The target is an SRCR domain-containing protein: MNESLPVDVADMLAAVLNGGTLVHIALRRQVPHLSVRARCTCGCGTAYFELDTSKMEPAPTGPGTVVAAESQLVTEAGECPGEVLVFTQGGYLSWLEVCSWSDDIEVTLAAACNWLQTRS

The starting binder is a nanobody: QWQLVESGGGLVQAGGSLRLSCTASGFPVRDVYNGWYRQTAGNEREWVAWISINGRTYYADSVKGRFTISRDNAKNTVYLQMNSLKPEDTAVYYCAAWSHMPERFILVQYWGQGTPVTVSS

Modelled complex:
């Protein structure tokens, strides 16, 4: 990969694709080969990916669009203003979506990286 | 011609229950995010509940434990079950949906007309 992912995207993918499943292992192998081809025009920070699939094995998600990872966002004050989801298509990373339902708390992908709920 | 239509609002005494319905036409509710919001006169709209595409649910602190959002894909309907109602729950309740359009790099938002709920003491 000659271009780095934006920091907000790279940090989020590392945080949510951290499992030991075959799907997460395969998807982590795709991350060094990703680029961001667009961001959502709505301003939420959602990132759409481009990946050269000719040299990459698909993750074992099955066909179609699959949510491969998700996390709720919890602020320091304990509020949950949104969620983040990683979508795959045909076993390949396709986009990273940030959804916010709060009108009072601004949710960006960078802020969301600080609001991930860690499971132990 | 997509559409969201709320129903089930009305007058109820404190401590009572209501179930709001939001029926979609023109798109399947299983393919979108759905949320419920409420608004009182003179105030900004307040988020109440959210159901993700993956079925995970989220609630505002003020309604946690009392309200439940759910989907019935066969009826193409989203519900808000409201239990242990308080006068503070009095508002116009709105159903909303967000449909992702990845080819256009946007999330498109749809709203219902609203259904009023009054909780008397």
């Amino acid at each position: 990969m000659n271009e780095s992912l934006p920091v907000d995207v790279a940090d989020m993918l590392a945080a949510v694709l951290n499992g030991g499943t075959l799907v997460h292992i395969a998807l982590r192998r795709q991350v060094p080969h990703l680029s961001v081809r667009a961001r959502c025009t709505c301003g939420c920070g959602t990132a759409y990916f481009e990946l050269d699939t000719s040299k990459m094995e698909p993750a074992p998600t099955g066909p179609g669009t699959v949510v491969a990872a998700e996390s709720q966002l919890v602020t320091e004050a304990g509020e949950c203003p949104g969620e983040v989801l990683v979508f795959t298509q045909g076993g390949y990373l396709s986009w990273l979506e940030v959804c916010s339902w709060s009108d009072d708390i601004e949710v960006t992908l960078a802020a969301a990286c600080n609001w991930l709920q860690t499971r132990s | 011609q997509w559409q969201l239509v709320e129903s089930g609002g009305g007058l109820v005494q404190a401590g009572g229950s209501l179930r709001l319905s939001c029926t979609a036409s023109g798109f399947p509710v299983r393919d979108v995010y759905n949320g419920w919001y409420r608004q009182t006169a003179g105030n900004e709209r307040e988020w109440v509940a959210w159901i993700s595409i993956n079925g995970r649910t989220y609630y505002a602190d003020s309604v946690k434990g009392r309200f439940t959002i759910s989907r019935d894909n066969a009826k193409n309907t989203v519900y808000l079950q409201m239990n242990s109602l308080k006068p503070e729950d009095t508002a116009v309740y709105y159903c909303a949906a967000w449909s992702h359009m990845p080819e256009r790099f946007i999330l498109v938002q749809y709203w219902g007309q609203g259904t009023p709920v009054t909780v008397s003491s």

The site spans several target strands and nearby loops, where acidic E70, E83 and E97 lie among V67, L85, F87, Y48 and W101. The nanobody meets it with all three CDR loops and some framework. Numbering runs sequentially along each chain, without an antibody scheme. All structures here are computed, so every effect on binding is a prediction rather than a measurement.

The first mutant, W98K, replaces a binder CDR3 tryptophan that has no lasting contact with the target. For this variant, predicted affinity rises relative to the start. K98 hydrogen-bonds to the backbone of target S100, although binder W50 loses its hydrogen bond to target E83. The flexible amine probably reaches a polar partner that the indole cannot. This mutant becomes the parent sequence, on which further changes are built and judged.

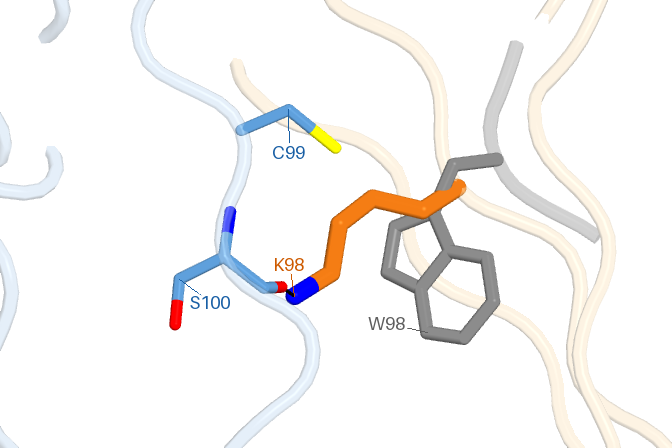
W98K is shown with the old side chain in gray, the new one in orange, and target C99 and S100 in blue. Dashes in these pictures mark polar contacts in a single prediction; a bond that most other predictions lack is treated as absent in the text.

H100Q alters a CDR3 histidine that rests against target C40, T46 and E97 and hydrogen-bonds to E97. Grafting it onto the parent sequence greatly loosens the modelled grip. No reliable bound structure emerges, which suggests that a polar side chain alone is insufficient here.

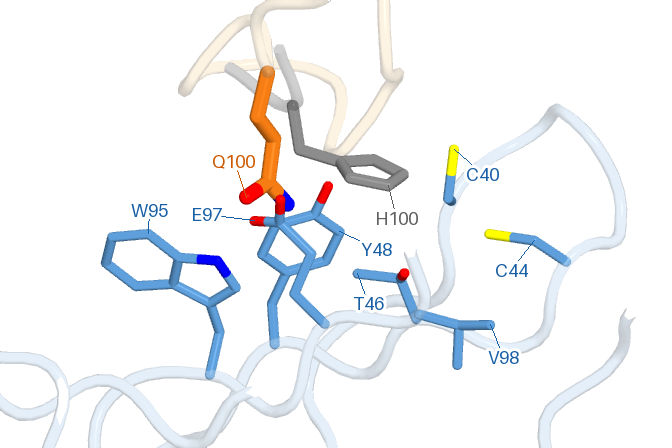
H100Q is overlaid on the earlier pose beside target C40, T46 and E97.

Y33A removes a CDR1 ring that covers target L85, E97 and C99 and hydrogen-bonds to E97. Seemingly, computed affinity is about the same as that of the parent sequence. Alanine only grazes C99, and binder S52 loses its hydrogen bond to target E83. The contacts do not explain why these losses cost so little. Tyrosine stays.

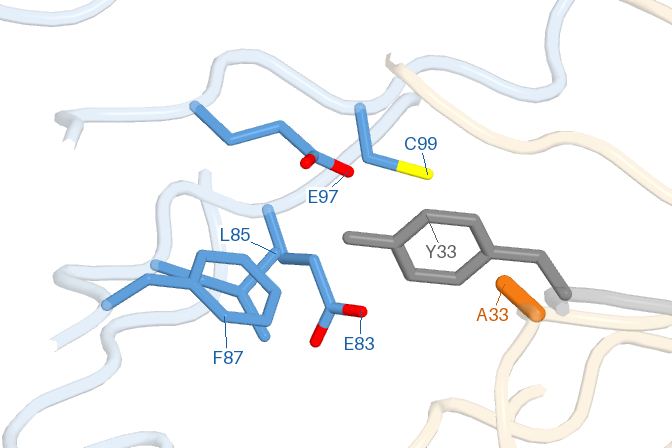
Y33A is shown with target L85, E97 and C99.

L107I rearranges a CDR3 side chain lying against target C42. Predicted binding afterward is essentially the same. Isoleucine meets target C40 instead, apparently trading one nonpolar contact for another, and is not adopted.

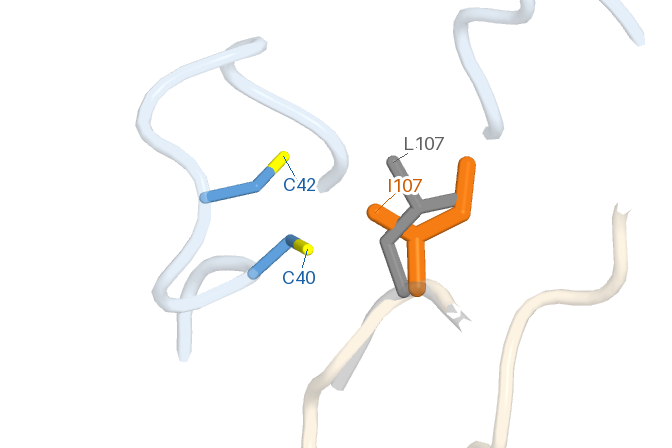
L107I appears beside target C40 and C42.

M101L replaces a CDR3 methionine that only brushes target Y48. Modelled binding is on par with that of the parent sequence. Leucine is just as peripheral, so there is probably little to gain or lose, and the change is set aside.

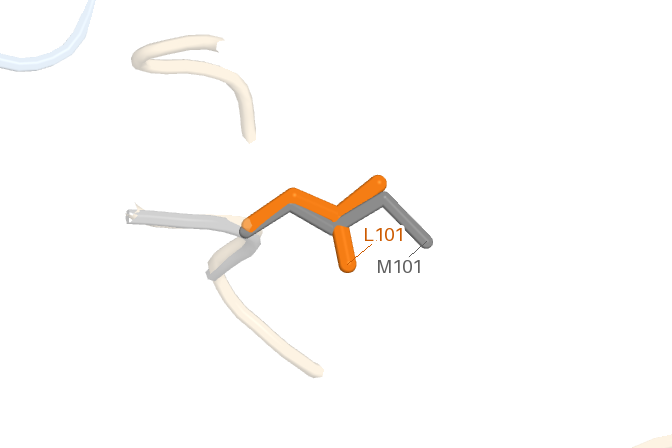
M101L is shown with no target residue near enough to draw.

H100N/M101I changes both the histidine against target C40, T46 and E97 and the methionine near target Y48. For this variant, predicted affinity rises, and it becomes the parent sequence. N100 hydrogen-bonds to target Y48 and E97 and touches W95, while I101 makes no stable contact. Binder I106 now meets target C40, and binder L107 gains target T46 and E97. A short amide bridging two polar groups may seat the loop better, though neither change is tested alone.

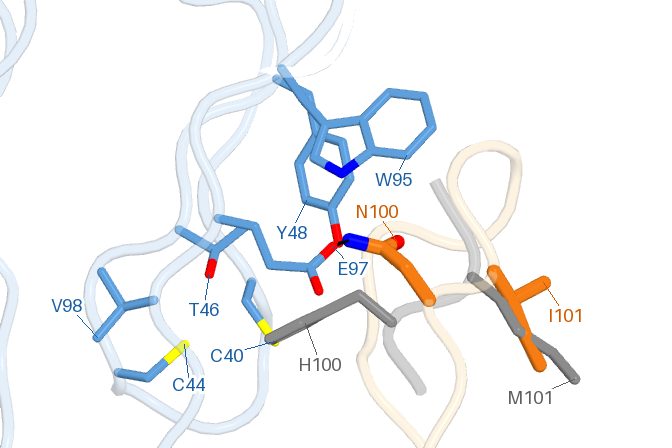
H100N/M101I is shown with target Y48, W95 and E97.

Y33R/F105Y alters the tyrosine over target L85, E97 and C99, along with a CDR3 phenylalanine that lies on target R37, A38 and Y48 and shares a backbone hydrogen bond with target T41. Grafting the pair onto the parent sequence leaves its predicted grip about unchanged. R33 forms a salt bridge with E97, and Y105 keeps the old contacts while adding a hydrogen bond to R37. Losses elsewhere, including the bond from binder N54 to target E70, may offset these gains. Neither change is kept.

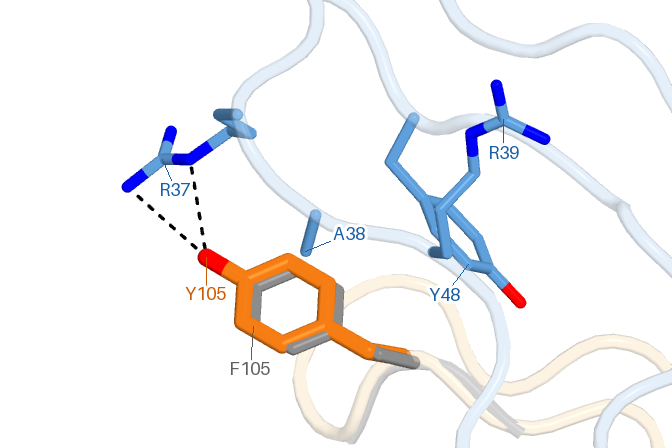
F105Y appears with target R37, A38 and Y48.

N100Y puts a large ring in place of the asparagine bridging target Y48 and E97. Its computed affinity appears far lower than that of the parent sequence. Tyrosine touches a broad patch and bonds to the backbone of target V98, but the bridge disappears, as does a hydrogen bond from the backbone of binder I106 to Y48. Its bulk probably displaces the loop.

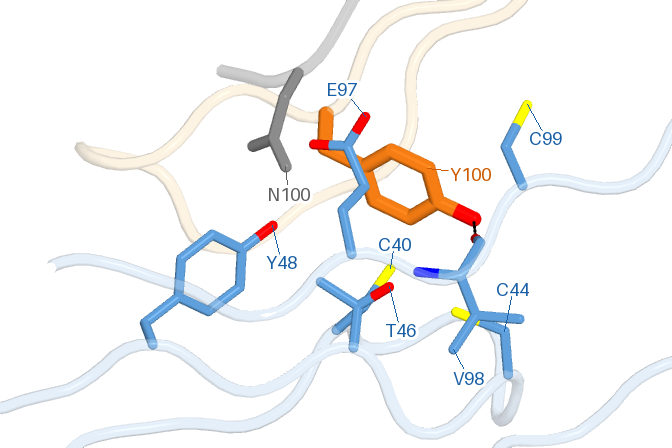
N100Y is shown among target Y48, E97 and V98.

Y33I replaces the tyrosine on target L85, E97 and C99 with a branched aliphatic residue. Predicted binding is much weaker, and the complex cannot be modelled with confidence. Since alanine is tolerated in an earlier parent sequence, loss of the ring is an unlikely explanation. Branching next to the backbone may instead disturb CDR1.

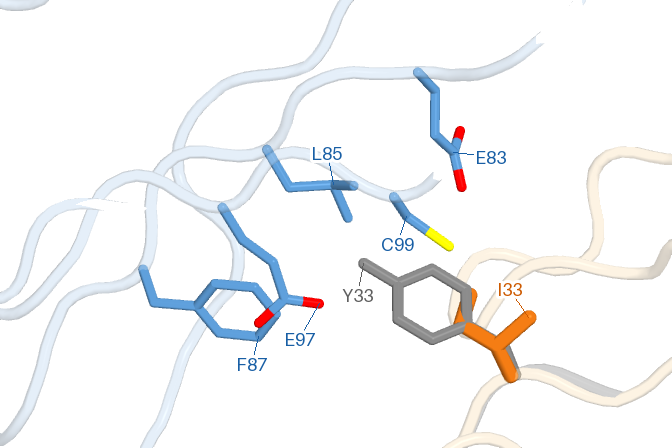
Y33I is overlaid on the earlier pose near target L85, E97 and C99.

F105I/L107E changes the ring on target R37, A38 and Y48 and the leucine on target C40, T46 and E97. Modelled binding is worse than that of the parent sequence. I105 loses R37 and the backbone bond to target T41, while E107 sits near the like charge of E97, which also loses its hydrogen bond from binder N100. Both poorer packing and repulsion plausibly contribute.

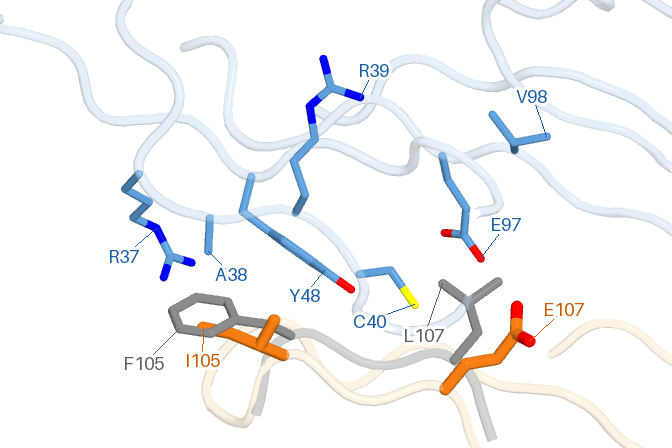
F105I/L107E is shown with target R37, A38, Y48 and E97.

P102L/L107F replaces a CDR3 proline resting on target Y48 and W95 and enlarges the leucine beside target C40, T46 and E97. For this variant, predicted affinity falls sharply, with no dependable bound arrangement. The loop may need proline's rigidity or lack room for phenylalanine, but the pair cannot separate these possibilities.

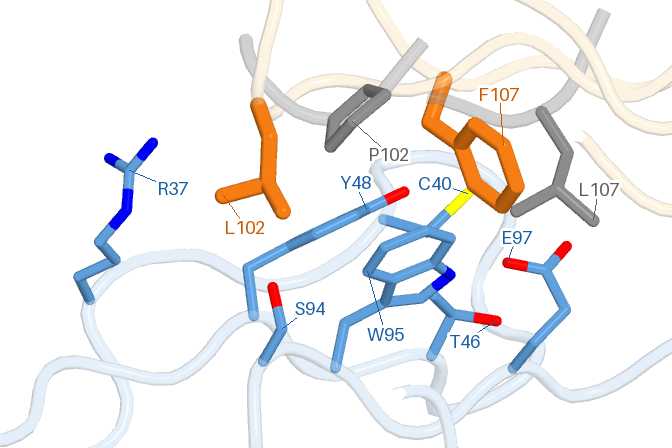
P102L/L107F appears with target T46, Y48, W95 and E97.

Y33M substitutes a flexible thioether for the tyrosine that covers target L85 and C99 and bonds to E97. Grafting it onto the parent sequence loosens the computed grip. Methionine keeps L85 and C99 but loses E97, and binder N54 loses its bond to target E70 as contacts shift in CDR2 and CDR3. Alanine also gives up E97 without a clear penalty, so the cause remains uncertain.

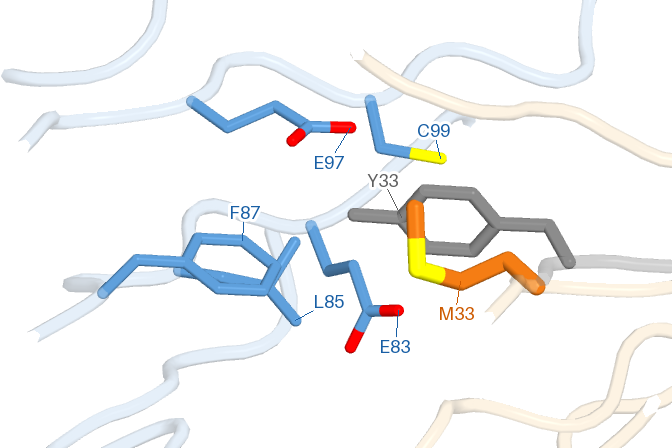
Y33M is shown beside target L85, E97 and C99.

R56Q/Y58R alters two CDR2 residues. The arginine forms a salt bridge with target E70, while the tyrosine lies against target Q72, C80 and W101 and hydrogen-bonds to E83. Predicted affinity seems far lower than that of the parent sequence. Q56 makes only glancing contacts. R58 retains much of the packing and bonds to target Q72 and Q117, but neither it nor binder S52 bonds to E83. Loosening the hold on both carboxylates is the likely cost.

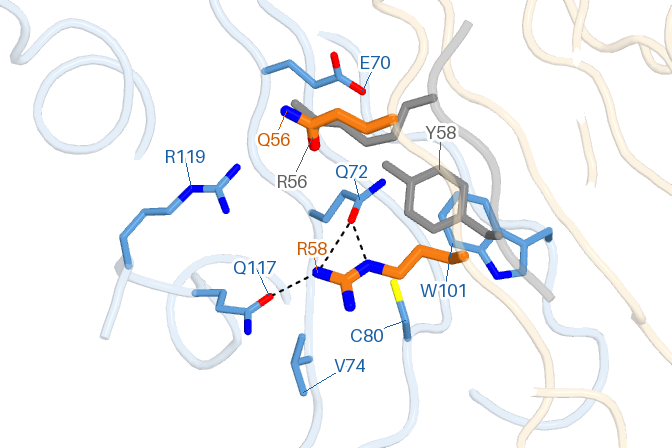
R56Q/Y58R is shown with target E70, Q72, W101 and Q117.

N54Y enlarges a CDR2 asparagine that hydrogen-bonds to target E70. Computed binding afterward is much weaker. Tyrosine still bonds to E70 and adds contact with target L85, but binder S52 loses its bond to target E83. The ring may push CDR2 out of position, although the contacts hardly account for so large an effect.

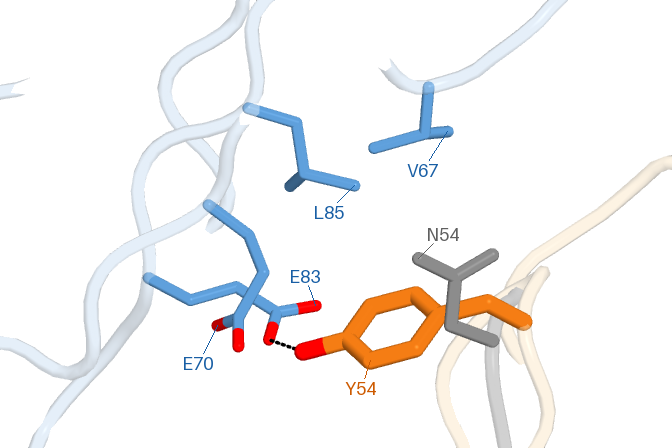
N54Y appears beside target E70, E83 and L85.

Y33K/N100I replaces the tyrosine and asparagine that both hydrogen-bond to target E97. Predicted binding is far worse than that of the parent sequence, and no trustworthy complex results. Isoleucine cannot reproduce the polar bridge at binder position 100, which may matter, but lysine could share the blame.

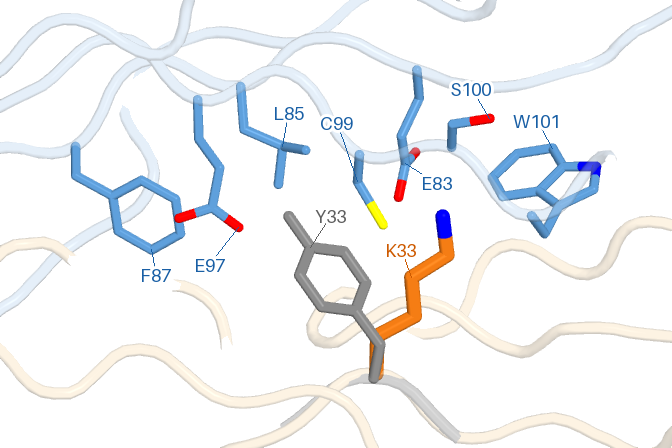
Y33K is overlaid on the earlier pose with target L85, E97 and C99.

N54T exchanges the amide bonded to target E70 for a hydroxyl and a methyl group. For this variant, predicted affinity rises, and the change is kept. T54 preserves the hydrogen bond and nestles against target V67 and E70. Binder S52 gains a bond to E70, while binder R56 trades its salt bridge for a hydrogen bond to target Q72. Threonine probably adds packing without the crowding of tyrosine.

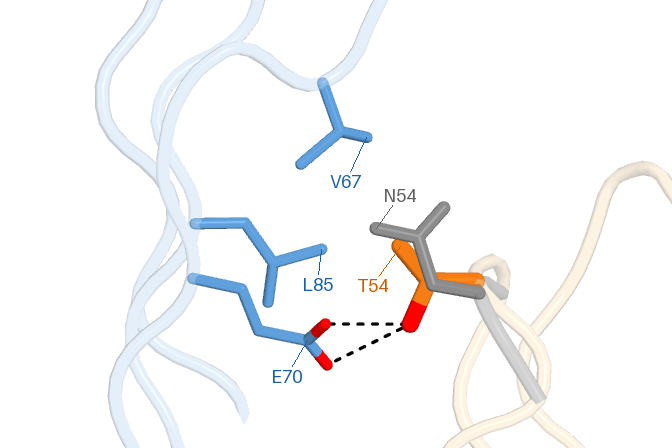
N54T is shown with target V67, E70 and L85.

The best design, W98K/H100N/M101I/N54T, is predicted to bind far better than the start, with a confidently modelled interface: QWQLVESGGGLVQAGGSLRLSCTASGFPVRDVYNGWYRQTAGNEREWVAWISITGRTYYADSVKGRFTISRDNAKNTVYLQMNSLKPEDTAVYYCAAKSNIPERFILVQYWGQGTPVTVSS

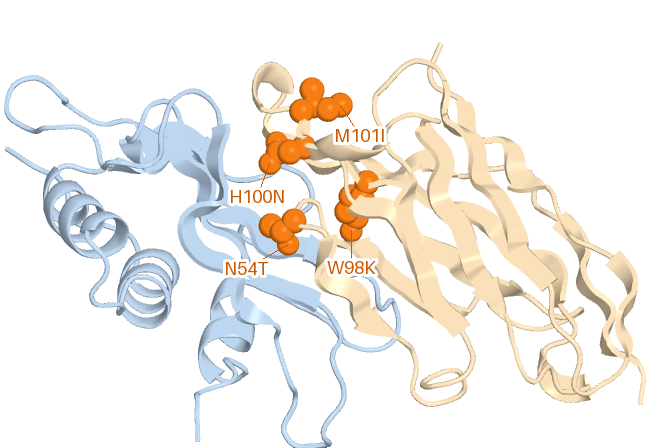
The whole complex shows the target in pale blue, the binder in pale orange, and the side chains changed from the start as orange spheres.

Against this target, the predictions favor well-placed hydrogen-bond donors facing the glutamates, with nonpolar packing around them. In binder CDR3, that means lysine at 98 to reach the target backbone and a compact asparagine at 100 between target Y48 and E97. Proline at 102, an aromatic ring at 105 and an aliphatic residue at 107 supply the packing, while 101 makes little contact. In CDR2, a small polar residue at 54, preferably threonine, joins S52, R56 and Y58 in holding target E70, Q72 and E83. Binder Y37, W47 and W50 engage target W101 but remain untested.

The predictions disfavor tyrosine at binder positions 54 and 100, glutamine at 100, and isoleucine or methionine at 33, even though that position tolerates alanine. Paired changes also argue, less directly, against placing an acid near target E97 or giving up the CDR2 bonds to target E70 and E83. Extra contact is not expected to help when it comes at the expense of this polar network.